A phenylalanine jutting from a helix marked the middle of the site on the target, the ribosomal processing cysteine protease Prp from a Clostridiales bacterium.

Target sequence: MTVIRMLGTREHYTGFEVSGHADAGEKGYDIVCAAISFLATTCANALESVANVKMSATQKDGYLKANAAQTNERTQTILRTFYQGAQDLSQTYPQHVRLIETSN

Starting minibinder, 74 residues: SEEAEVARLARLMASQFEALDSPQARRSFLRGVRAFAREVGDPEVARRLIRQLRRLGFSDEEIDEVEEAFRESQ

Nothing was measured in a laboratory: every structure and outcome here was computed. The binder's first two helices both lay against that phenylalanine, target F38. Each candidate made changes to the parent, meaning the best binder design up to that point.

After G32W and A35Q, the binder showed a large predicted loss in affinity relative to the parent. In helix 2, G32 had grazed target F38, T41 and T42, while A35 had rested on target T41. The candidate had no reliable bound position. Larger side chains probably crowded this close approach between helices, though neither change could be blamed individually.

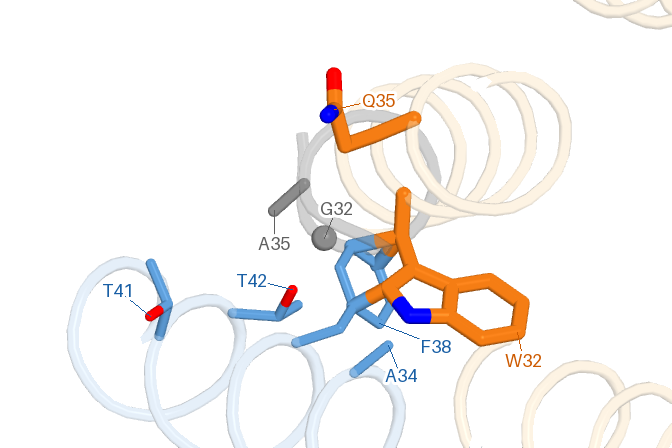
G32W and A35Q near target A34, F38, T41 and T42, with old side chains in gray, new ones in orange and target residues in blue. Here and below, any dashes link polar atoms that lie close in one sampled model; only those that persist from model to model count as bonds in the text.

The complex bearing F36H and E39H was predicted to be much looser than the parent's. On helix 2, F36 had covered target I31, A34, A35 and F38, and E39 had met target A34. No dependable arrangement emerged with the histidines. Polar rings may have suited this nonpolar patch poorly, but their effects were not separated.

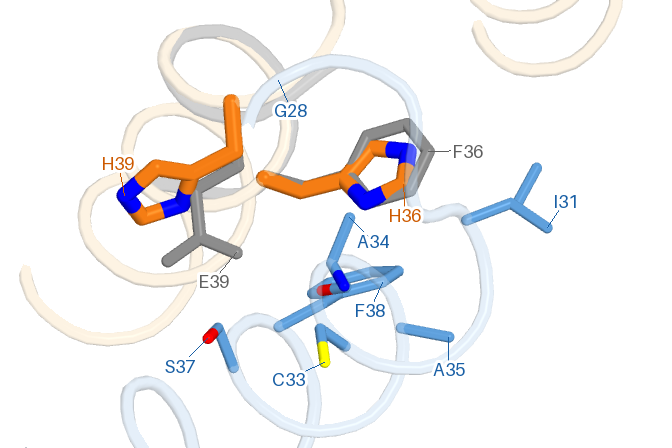
F36H and E39H laid onto the parent's pose, near target I31, A34, A35 and F38.

Owing to F36A, the modelled complex strengthened, and this candidate became the parent. Alanine kept only target A34 and F38, but binder helix 1 gained contacts: E5 with target I31, L9 with target A34 and L12 with target A35. Binder Q16 lost target T81. Removing the ring apparently let helix 1 settle onto the patch it had covered.

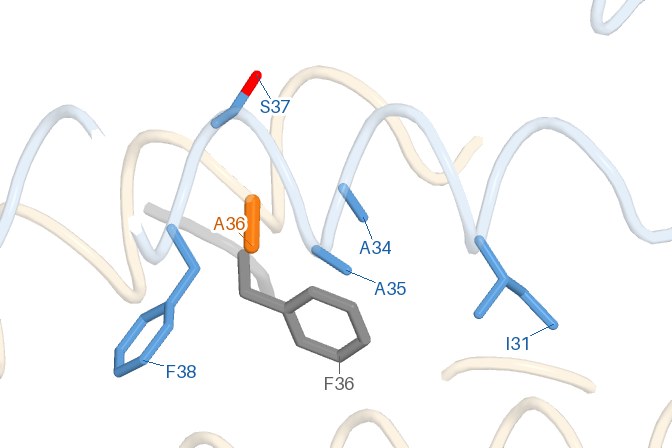
F36A beside target I31, A34, A35 and F38.

For the V40A variant, the interface was predicted to bind far worse. V40, in the loop after helix 2, had only brushed target D30 and A34, yet with alanine the binder could not be placed reliably. Such light contacts did not explain so large a loss; valine may have supported the loop's shape.

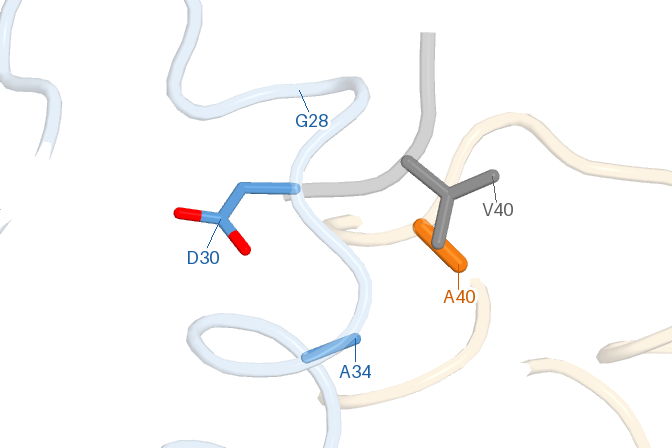
V40A near target G28, D30 and A34.

Predicted binding after Q24L and V40H deteriorated sharply. Q24, early in helix 2, had lain against target S49, and V40 had skimmed target D30 and A34. The new complex was too uncertain to read. Losing valine again was a plausible cause, although the leucine could have contributed.

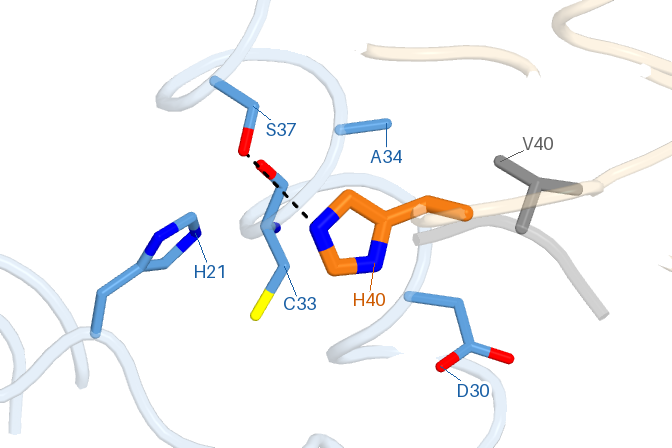
V40H near target H21, D30, C33 and A34.

After L9I, the binder showed a steep drop in computed affinity. In helix 1, leucine had touched target I31, A34 and A35; isoleucine lost target A34. Binder R8 gained a hydrogen bond to target T92 and contact with target Y93, without making up the difference. Branching nearer the backbone probably fitted this nonpolar surface less well.

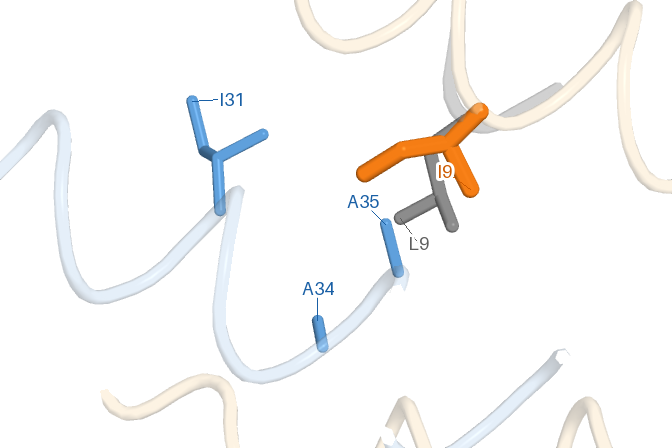
L9I against target I31, A34 and A35.

With R31Q and D42Y, the complex was expected to be far looser. R31 in helix 2 had leaned on target N45, whereas loop residue D42 had no consistent target partner. No trustworthy binding mode remained, leaving it unclear whether shortening the arginine or disturbing the loop mattered more.

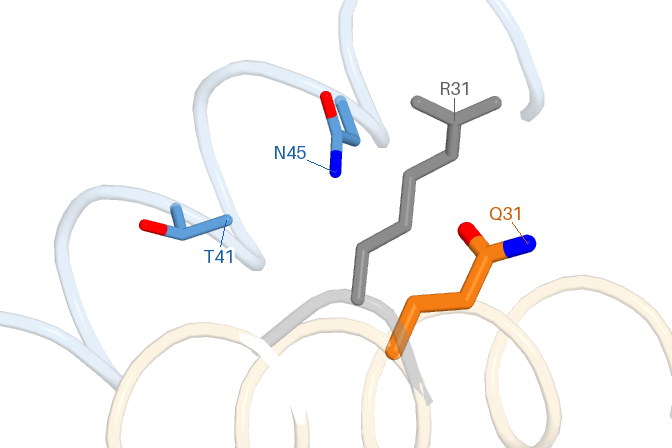
R31Q beside target T41 and N45.

Owing to G32V, the predicted complex weakened greatly. Glycine had lain just within reach of target F38, T41 and T42, and with valine the binder found no convincing placement. This change came alone, suggesting that the gap between the helices had no room for even a modest branched side chain.

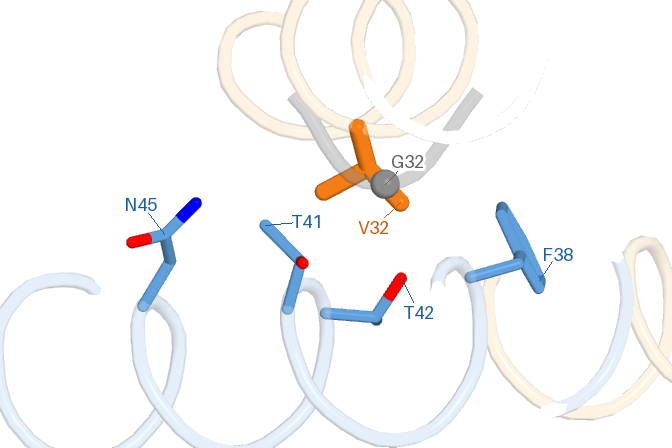
G32V facing target F38, T41, T42 and N45.

For the S28K variant, the modelled interface bound much worse. S28 in helix 2 had hydrogen-bonded to target N45 and sat against target N45 and A46. Lysine still touched target N45, reached target S49 and formed a salt bridge with target E48, but gave up the hydrogen bond and target A46. Binder Q24 and R31 also lost their contacts with target S49 and N45, respectively. The long side chain seemed to disrupt more than its charge pairing repaid.

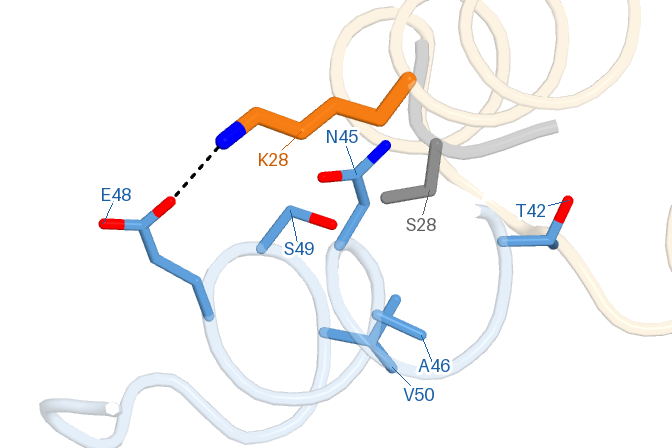
S28K among target N45, A46, E48 and S49.

Computed binding after S28A and V40I improved, and both changes were carried forward. A28 stayed against target N45 and A46 without serine's hydrogen bond, while I40 rested on target A34, which valine had only skimmed. A compact residue at 28 and more nonpolar reach at 40 both looked suitable, but the credit could not be divided.

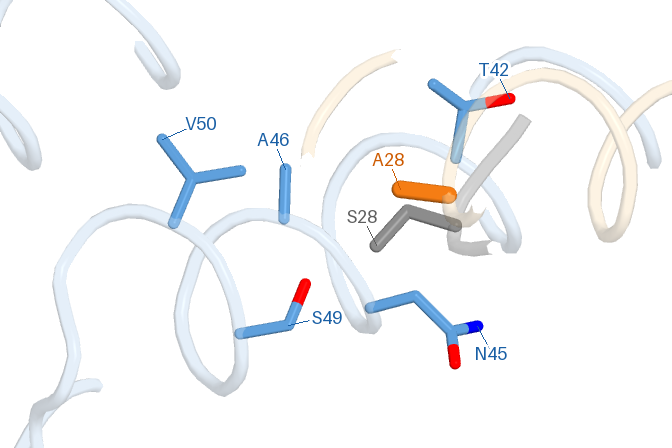
S28A near target T42, N45, A46 and S49.

After V33A, the binder showed a loss in predicted affinity relative to the new parent. Valine in helix 2 had pressed against target F38, which alanine scarcely reached. Binder R8 gained a salt bridge with target D88 and binder R31 a hydrogen bond to target N45, but these apparently did not replace nonpolar cover for the ring.

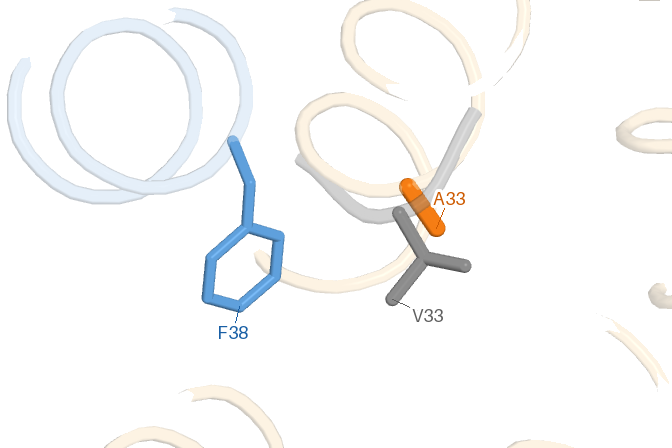
V33A beside target F38.

The complex bearing A35F was computed to be far looser than the parent's. The binder's alanine had sat against target S37 and T41, and phenylalanine left the bound arrangement unresolved. A bulky ring probably could not fit where a methyl group had, a reading consistent with the earlier candidate containing A35Q.

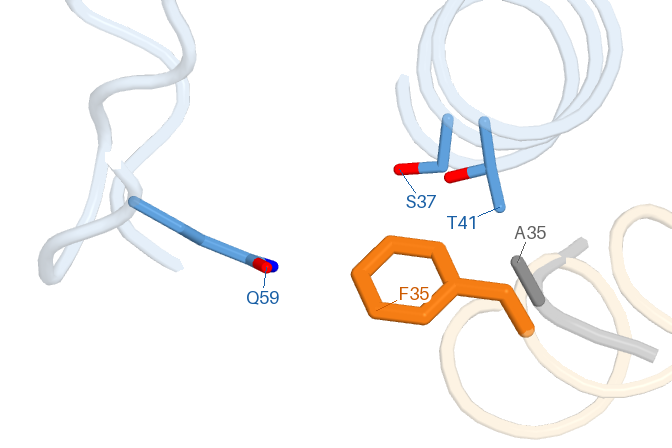
A35F near target S37, T41 and Q59.

Owing to F29Y and A36L, the modelled complex weakened severely. On helix 2, F29 had touched target F38, and A36 had met target A34 and F38. The new contacts could not be assigned with any certainty. Leucine may have refilled the space opened by F36A, although the hydroxyl added at 29 could also have been responsible.

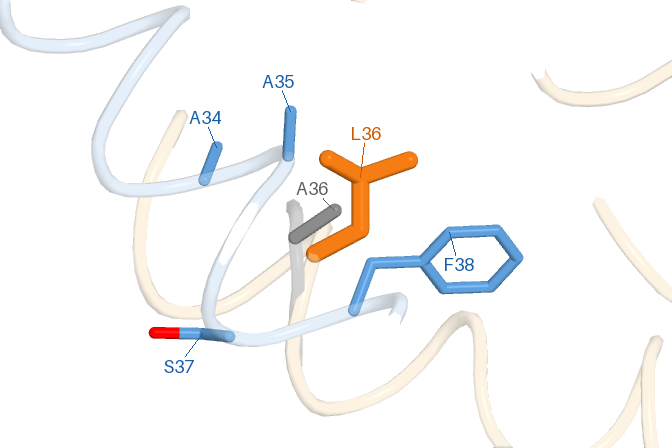
A36L beside target A34, A35, S37 and F38.

For the L12M and G32R variant, the interface was expected to bind far worse. L12 in helix 1 had covered target A35 and F38, while G32 had lightly met target S37, F38, T41 and T42. As with every other replacement of that glycine, no credible complex formed in the prediction. Arginine's bulk was the likelier cause, so little could be learned about methionine at 12.

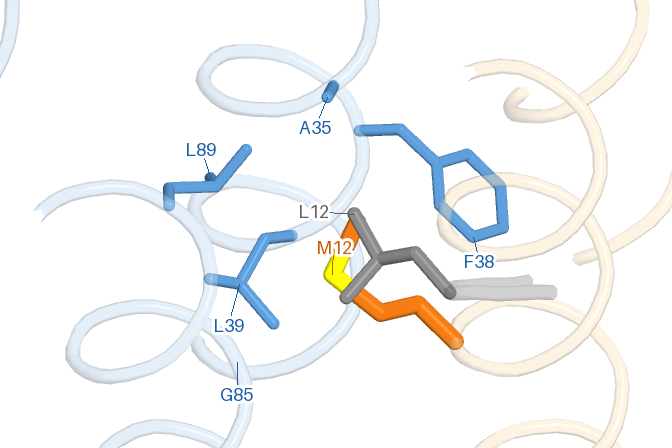
L12M among target A35, F38, L39, G85 and L89.

Predicted binding after A25L and I40V deteriorated steeply. Leucine, early in helix 2, made fuller contact with target V50 than alanine had, and binder R8 gained a salt bridge with target D88. Valine at 40, however, only brushed target A34, where isoleucine had rested firmly. That retreat may have mattered, or leucine may have been awkward at 25; the contacts alone did not account for the size of the loss.

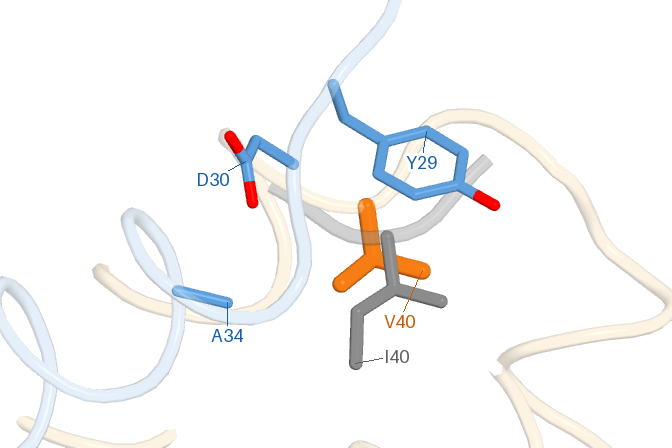
I40V near target Y29, D30 and A34.

After F29Q, the binder showed a gain in computed affinity over the parent, and the change was kept. Glutamine lay against target F38, as phenylalanine had. The difference appeared elsewhere: binder F17 in helix 1 gained contacts with target T42, C43 and T81, while binder A35 lost target S37. Much as with F36A, removing a ring from helix 2 seemed to give helix 1 better access to the target.

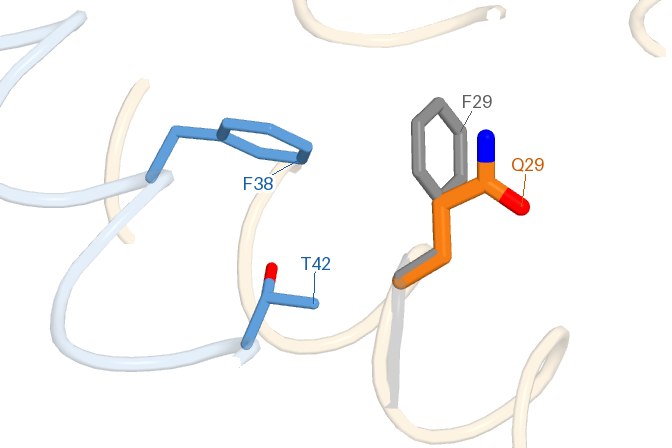
F29Q beside target F38 and T42.

That last candidate was the best overall. It carried F36A, S28A, V40I and F29Q, and was predicted to bind far better than the starting design, with a confidently modelled interface.

Final sequence: SEEAEVARLARLMASQFEALDSPQARRAQLRGVRAAAREIGDPEVARRLIRQLRRLGFSDEEIDEVEEAFRESQ

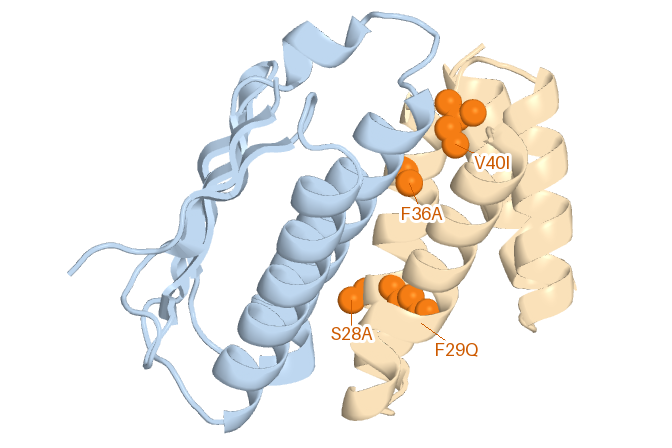
The whole final complex, with the target in pale blue, the binder in pale orange and the side chains changed by S28A, F29Q, F36A and V40I as orange spheres.

The predictions favored a binder that surrounded target F38 from two helices, using L12, M13 and Q16 on the first and Q29, V33 and A36 on the second. Helix 1 supplied the larger nonpolar side chains: L9 on target I31, A34 and A35, F17 on target T42, C43 and T81, and L20 on target T77 and I78. Hydrogen bonds ran from binder E5 to target Y93, from binder Q16 to the backbone of target T81, from binder E39 to target S37 and from the backbone of binder G41 to target D30, though none was tested on its own.

On helix 2, the predictions favored a low profile, with glycine at 32, alanine at 28, 35 and 36, and glutamine over an aromatic ring at 29. Smaller was not always preferred, since valine beat alanine at both 33 and 40, and the best design had isoleucine at 40 against target A34. The changes to avoid were bulk at 28, 32, 35 or 36, isoleucine in place of leucine at 9, and trimming the branched side chains at 33 and 40. New salt bridges did not rescue any candidate in which they appeared, so close shape fit seemed to matter more to predicted binding than added charge pairing.